# Replacing side chains on a nanobody modelled against a YdaS family protein

The target was a YdaS family helix-turn-helix protein from Terasakiella, possibly a single domain of it: MNDHLKEQAQQALKKALEPRGMKAAVSRAVGITIAAVSKWPVCPDEHVATVENVTGVSRQVLRPDLAEIFGKPPSAAE

The starting binder was a 123-residue nanobody, numbered here sequentially along its chain: QVQLVETGGGLVQAGGSLRLSCAASGSTSSIYTMGWFRQAPGKEREFVATINWRGGIAYYADSVKGRFTISRDNGKNMVYLQMHSLKPEDTAIYYCAATAPLLSNPFEPYRYWGQGTQVTVSS

Backbone model:
């Protein structure tokens, strides 16, 4: 993962968890401590779907280095 | 270009109930998740609740769990926040917010925000 994509992934996670109470909600949904979530440099591969569901930030935004593997996010309006 | 409009705020006594509504309009196919946030004077903005657009699964802040329910009407681009057992500490401006897929700028994952609706809970 190049430095630009790593920086984007780090900032996406920081912003996703920034609202007060969001990190705690992610911690509960993932099943680990708030301290462990706080140490994540980027959203871990195995938790991307859960963090997306809790925060509403898409997996493609959380991990732009993996975006081609994920494909396009689904449309919200049907 | 999505517009979010909140309604339903007001003054209520402690122990009372309110229901907030958020209507999304415009290019709503770009919305992925919608949620509610709040900000009291002099405080940082606080997560209240989110609802996943696909599965309808809801997540809540600890401070409101069991008292507030987020829901959506899939056909109407509407999200609701039903609030029960309101407390003075719930007093804040409540904002509806939405994420968009494929943001070009990761610094703003919640791309769309409403203007807010005031909720005031008196003792």
């Amino acid at each position: 993962m190049n430095d630009h994509l790593k920086e984007q992934a780090q900032q996406a996670l920081k912003k996703a968890l920034e609202p007060r109470g969001m990190k705690a909600a992610v911690s509960r949904a993932v099943g680990i401590t708030i301290a462990a979530v706080s140490k994540w440099p980027v959203c871990p591969d195995e938790h991307v779907a859960t963090v997306e569901n809790v925060t509403g930030v898409s997996r493609q935004v959380l991990r732009p280095d993996l975006a081609e593997i994920f494909g396009k996010p689904p449309s919200a309006a049907e | 270009q999505v517009q979010l409009v909140e309604t339903g705020g007001g003054l209520v006594q402690a122990g009372g109930s309110l229901r907030l509504s958020c209507a999304a309009s415009g290019s709503t196919s770009s919305i992925y998740t919608m949620g509610w946030f709040r900000q009291a004077p002099g405080k940082e903005r606080e997560f209240v609740a989110t609802i996943n657009w696909r599965g309808g699964i809801a997540y809540y802040a600890d401070s409101v769990k069991g008292r507030f329910t987020i829901s959506r009407d899939n056909g109407k681009n509407m999200v609701y926040l039903q609030m029960h057992s309101l407390k003075p500490e719930d007093t804040a401006i409540y904002y509806c917010a939405a994420t968009a897929p494929l943001l070009s700028n990761p610094f703003e994952p919640y791309r769309y925000w409403g203007q807010g609706t005031q909720v005031t809970v008196s003792s």

The nanobody's CDR3 lay across the target helix bearing Q8, A12 and K15 and reached V57 and P73. CDR1 and CDR2 covered target E52 to G56, with CDR1 extending to P74 and A76, while the framework met the stretch from P19 to R28. All structures and effects on binding were computed, and none was measured.

## Round 1: L102→M

Predicted affinity after L102→M stood level with that of the starting design. This CDR3 leucine rested against target P73, and methionine, similarly sized and nonpolar, did the same. Leucine stayed.

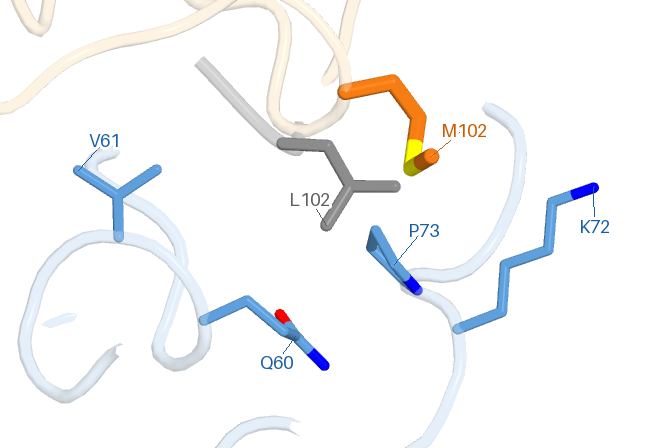
L102→M near target Q60, V61, K72 and P73, with the old side chain gray, the new one orange and target residues blue. The close-ups each come from a single predicted structure, whose polar contacts are dashed; only those that persist from model to model count as bonds in the text.

## Round 2: Y32→L, T33→I and F107→L

With these replacements, predicted binding was poorer, and the variant could not be placed reliably. In CDR1, Y32 had hydrogen-bonded to target E52 and touched P74, while T33 lay against G56. In CDR3, F107 had met target Q11. Leucine cannot make tyrosine's hydrogen bond, but any of the three could have contributed. None was kept.

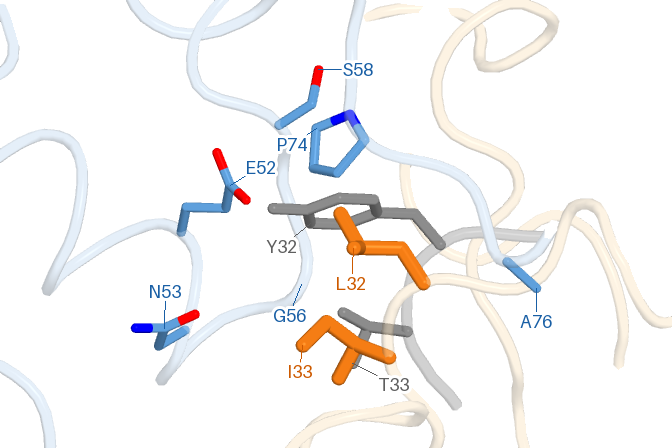
Y32→L and T33→I near target E52, G56 and P74.

## Round 3: Y59→K, L103→K and P109→L

This set appeared to impair binding in the model, leaving the pose uncertain, and was dropped. Y59 in CDR2 had covered target N53 and V54. In CDR3, P109 had touched target K15 and V57, while L103 had no consistent partner. Two new lysines may have suited a site bearing K15 and R28 poorly, though no single cause was isolated.

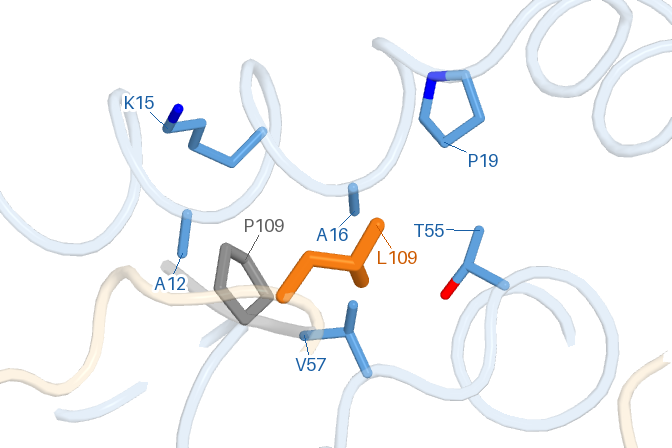
P109→L near target A12, K15 and V57.

## Round 4: T33→S

Predicted affinity after T33→S rose above that of the starting design. Serine still lay against target G56. Elsewhere, the backbone of binder P101 gained a hydrogen bond to target S58, while binder I31 lost its backbone bond to A76. Glycine lets a partner approach closely, so removing a methyl group may have helped the loops settle. This variant became the working design.

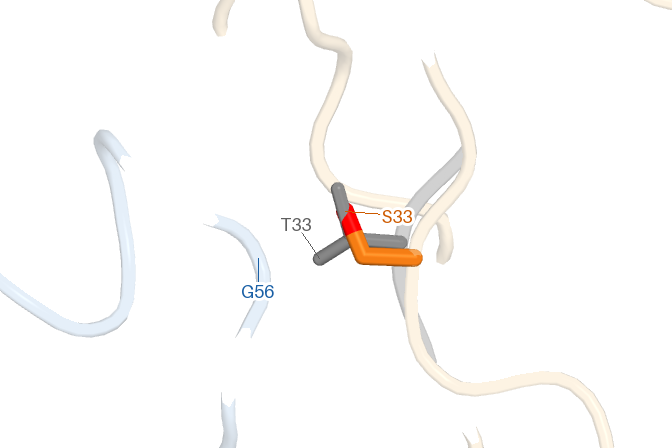
T33→S beside target G56.

## Round 5: S29→F, Y32→I and F107→I

With these three, modelled binding was much poorer, and no dependable pose emerged. S29 in CDR1 had no regular contact, but Y32 had engaged target E52 and S58, and F107 had touched Q11. Losing both aromatic rings was a plausible cause, although the added bulk at 29 could not be excluded. The set was discarded.

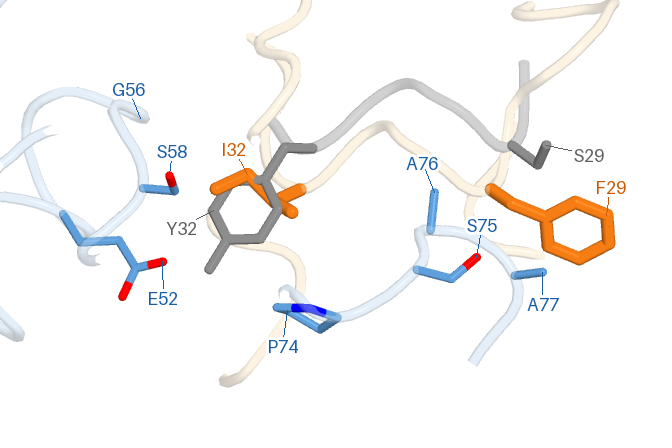
Y32→I and S29→F near target E52, S58, P74 and A76.

## Round 6: Y32→K

Y32→K appeared to impair predicted binding severely and was not kept. Lysine might in principle have paired with target E52, yet the complex could no longer be modelled with confidence. This lone replacement suggested that a complementary charge was no substitute for tyrosine's rigid ring against E52 and S58 and its hydrogen bond to E52.

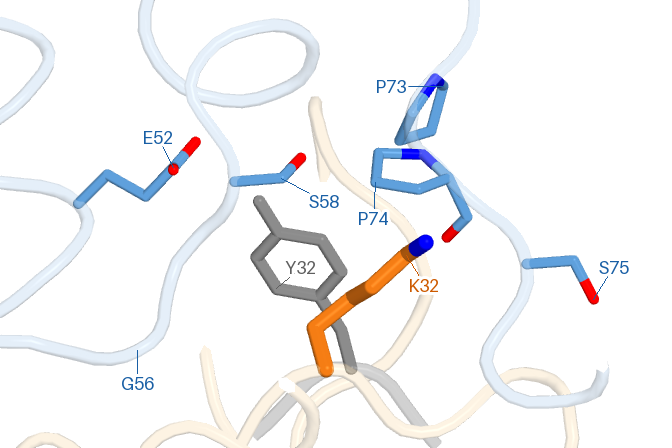
Y32→K, overlaid on the earlier design's pose, near target E52, S58 and P74.

## Round 7: Y32→N, S33→N and T50→A

Predicted affinity after these replacements fell far below that of the working design, which was retained. The new pose was unreliable. Asparagine probably lacked tyrosine's reach at 32 and may have crowded target G56 at 33. Alanine at 50, in CDR2, could not make threonine's hydrogen bond to the target's V54 backbone. These effects could not be separated.

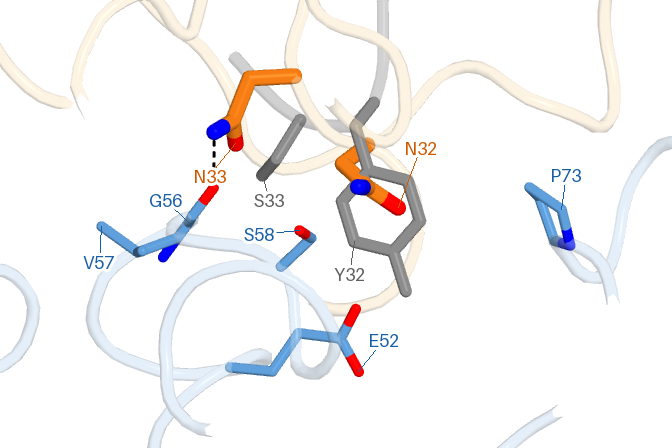
Y32→N and S33→N near target E52, G56 and S58.

## Round 8: S29→I, Y59→H and T99→H

With this set, binding was predicted to be far poorer, with no convincing placement, and nothing was carried forward. T99 in CDR3 had sat against target G56 and hydrogen-bonded to its backbone, where a histidine ring may have been too large. Y59's contacts with target N53 and V54 were also at stake, whereas S29 had no steady ones.

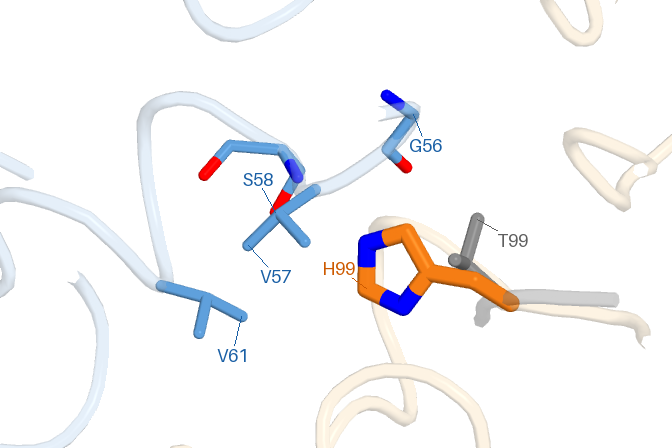
T99→H near target G56, V57 and S58.

## Round 9: S29→M, T99→L and P109→Y

These replacements appeared to weaken modelled binding greatly, again without a trustworthy pose, and were set aside. Leucine lacked the hydroxyl that T99 offered to target G56, and tyrosine put a large ring where P109 had fitted against target K15 and V57. Either could explain the loss, and the part played by M29 was unknown.

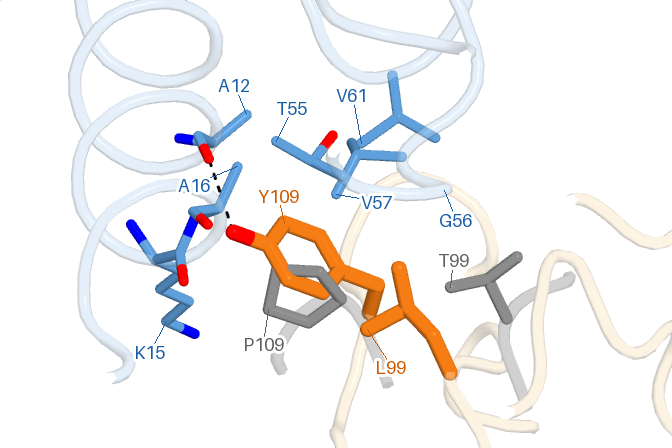
P109→Y and T99→L near target K15, G56 and V57.

## Round 10: I31→P, P101→I and P109→A

Computed affinity after these three stood far below that of the working design, and the pose was unresolved. I31 had only grazed target A76, whereas P101 had touched P73 and bonded through its backbone to S58. Adding a proline to CDR1 and removing two from CDR3 may have reshaped both loops. The variant was dropped.

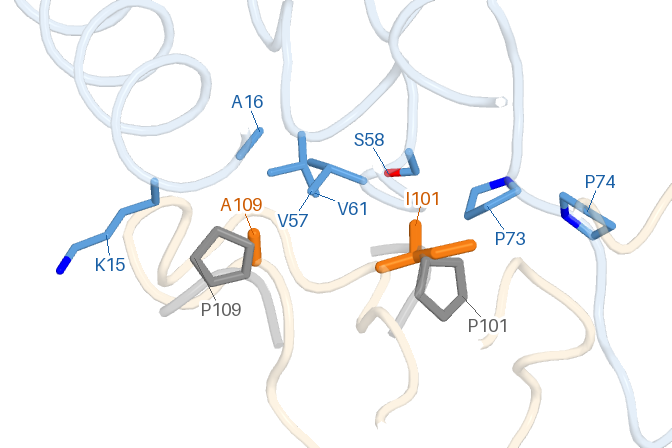
P101→I and P109→A near target K15, V57, S58 and P73.

## Round 11: Y59→W, L102→W and N105→D

With these replacements, predicted binding was better, and all three entered the working design. W59 kept tyrosine's contacts with target N53 and V54 and also reached A29, while nearby binder I57 picked up N53. In CDR3, W102 gave up target Q60 and P73 for a glancing touch on V61, and position 105 remained without a steady partner. The broader ring at 59 may have helped, but it was not tested alone.

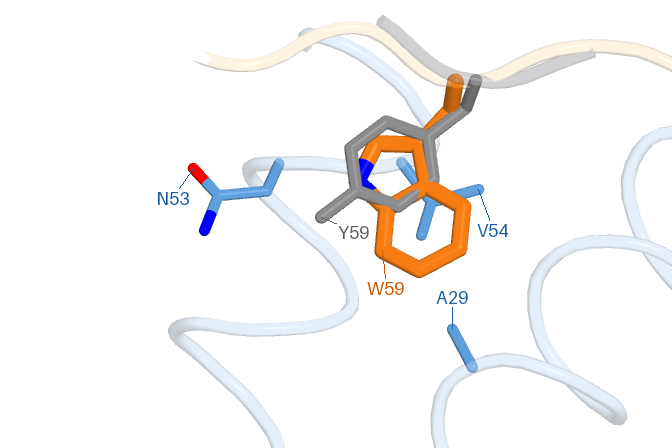
Y59→W near target A29, N53 and V54.

## Round 12: F107→L

F107→L appeared to impair binding in the model. Phenylalanine had by now spanned target Q11, A12, K15 and V61, whereas leucine reached only Q11, and binder L103 also lost V61. A new salt bridge from binder E46 to target R20 evidently did not compensate. The flat ring probably covered this helix face better, and phenylalanine stayed.

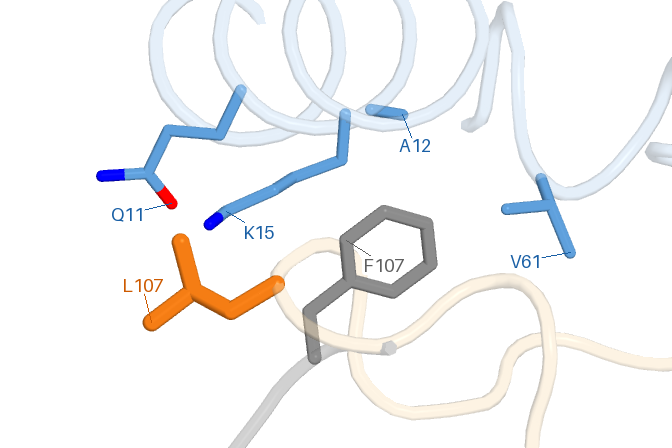
F107→L near target Q11, A12, K15 and V61.

## Round 13: T28→W, L103→N and E108→Y

Predicted affinity after this set stood far below that of the working design, so it was not adopted. W28 in CDR1 made fuller contact with target A76 and added A77. In CDR3, however, N103 lost leucine's contacts with target Q8, V61 and P64, and Y108 lost glutamate's salt bridge to K15. Those losses probably outweighed the gain at the target's tail.

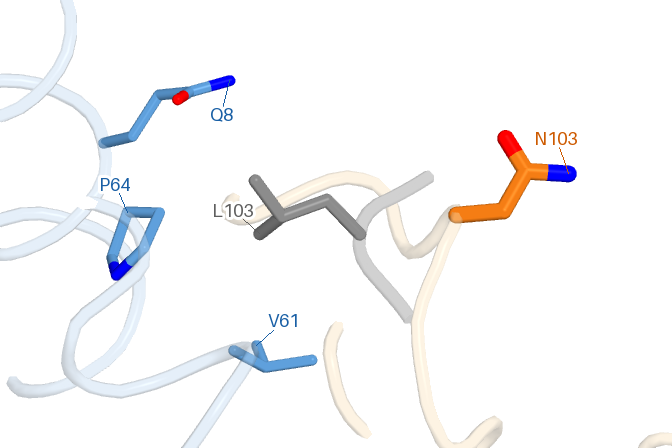
L103→N near target Q8, V61 and P64.

## Round 14: T50→L, W59→S and P109→V

With these three, binding was predicted to be far better, and they formed the new working design. L50 gave up threonine's hydrogen bond to the target's V54 backbone and settled against T55. S59 supplied a bond to that backbone instead, while losing tryptophan's contacts with A29 and N53.

V109 kept target K15 and exchanged A16 for A12 and V57, and binder Y110 now touched A16 and bonded to its backbone. The CDR2 pair seemed to gain nonpolar contact while keeping V54 satisfied, though this round could not apportion credit.

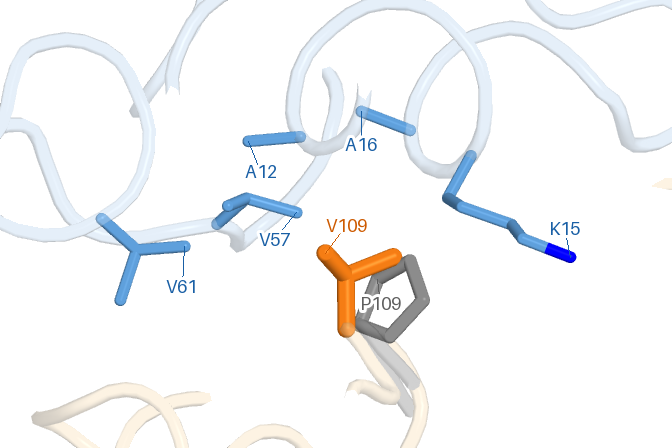
P109→V near target A12, K15, A16 and V57.

## Round 15: L50→S

L50→S appeared to reduce predicted binding sharply. Serine bonded to the target's V54 backbone but left T55, while binder S59 lost its own bond to V54 and Y110 no longer packed against A16. New CDR1 contacts with target P73 and A76 did not make up for this. Leucine's nonpolar bulk therefore seemed important in this setting, and it stayed.

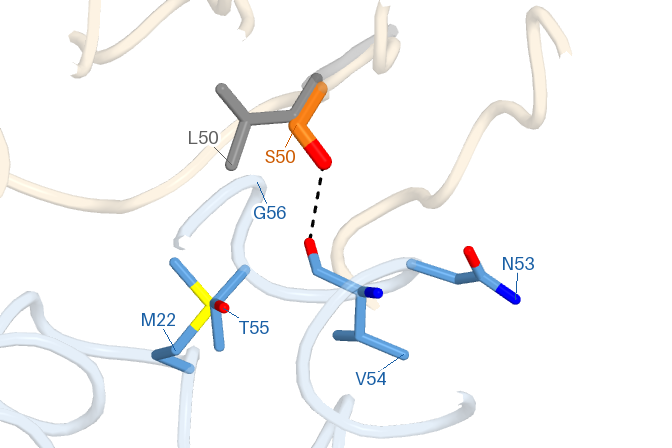
L50→S near target M22, V54 and T55.

## Round 16: S59→D, T99→N and L103→P

Modelled affinity after these replacements lay far below that of the working design, with no reliable pose, and none was kept. Aspartate cannot ordinarily donate a hydrogen bond, as S59 had to target V54. Asparagine may have fitted poorly where T99 met G56 and V57, and proline replaced a leucine that had reached Q8 and V61. Each was a possible cause.

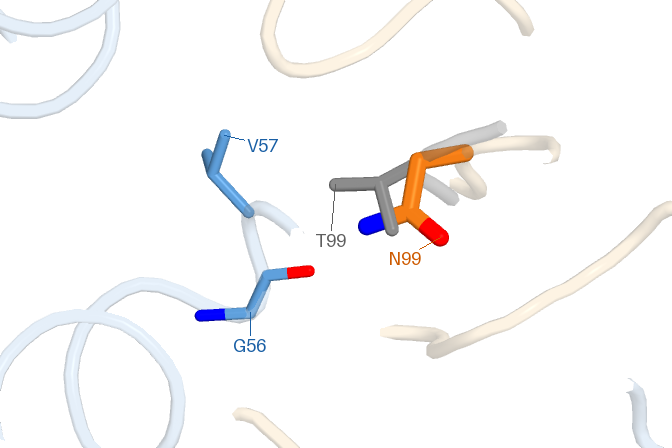
T99→N, overlaid on the earlier design's pose, near target G56 and V57.

## Round 17: F107→H

With F107→H, predicted binding was comparable. Histidine lost phenylalanine's contact with target A12 but stayed against Q11 and added a hydrogen bond to it. Given the decline with leucine, this suggested that a flat ring suited the position, even a polar one. The working design kept phenylalanine.

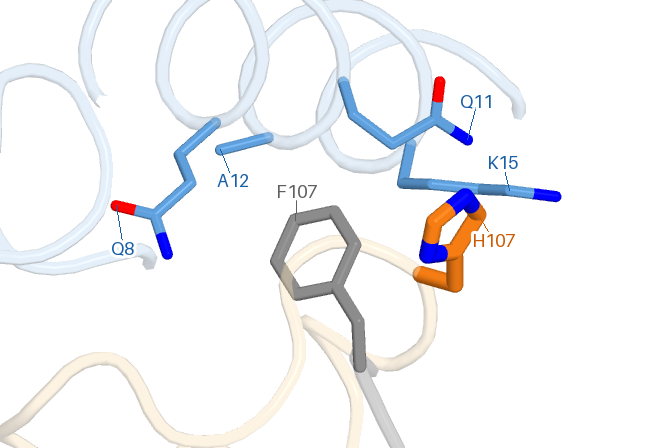
F107→H near target Q8, Q11, A12 and K15.

## The resulting design

The best design came from round 14 and carried T33→S, T50→L, Y59→S, L102→W, N105→D and P109→V. It was predicted to bind far better than the starting nanobody, with a confidently modelled interface.

Its sequence was: QVQLVETGGGLVQAGGSLRLSCAASGSTSSIYSMGWFRQAPGKEREFVALINWRGGIASYADSVKGRFTISRDNGKNMVYLQMHSLKPEDTAIYYCAATAPWLSDPFEVYRYWGQGTQVTVSS

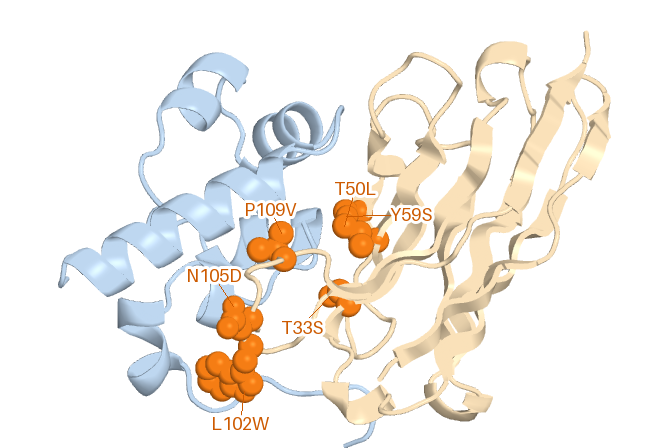
The whole final complex, with the target pale blue, the binder pale orange and side chains that differ from the start as orange spheres.

## What this target wants from a binder

The predictions favored a close fit along target E52 to S58. Single replacements supported tyrosine at binder position 32 against E52, a small serine at 33 against G56, and leucine at 50 against T55. On the target's Q11 helix, they favored an aromatic ring at 107.

Evidence from combined replacements was less direct. It favored small hydroxyl side chains at binder 59 and 99 for the backbone of target V54 and G56, leucine at 103 near V61, and a compact valine at 109 between A12, K15 and V57. Binder Y110 and the framework, including F47 against target M22 and D62 paired with R28, also carried the modelled interface but were never varied.

The predictions argued against lysine at 32, serine at 50 and leucine at 107. More tentatively, they disfavored any loss of Y32, larger side chains at 33 or 99, and trading CDR3 contacts for more contact with the target's tail.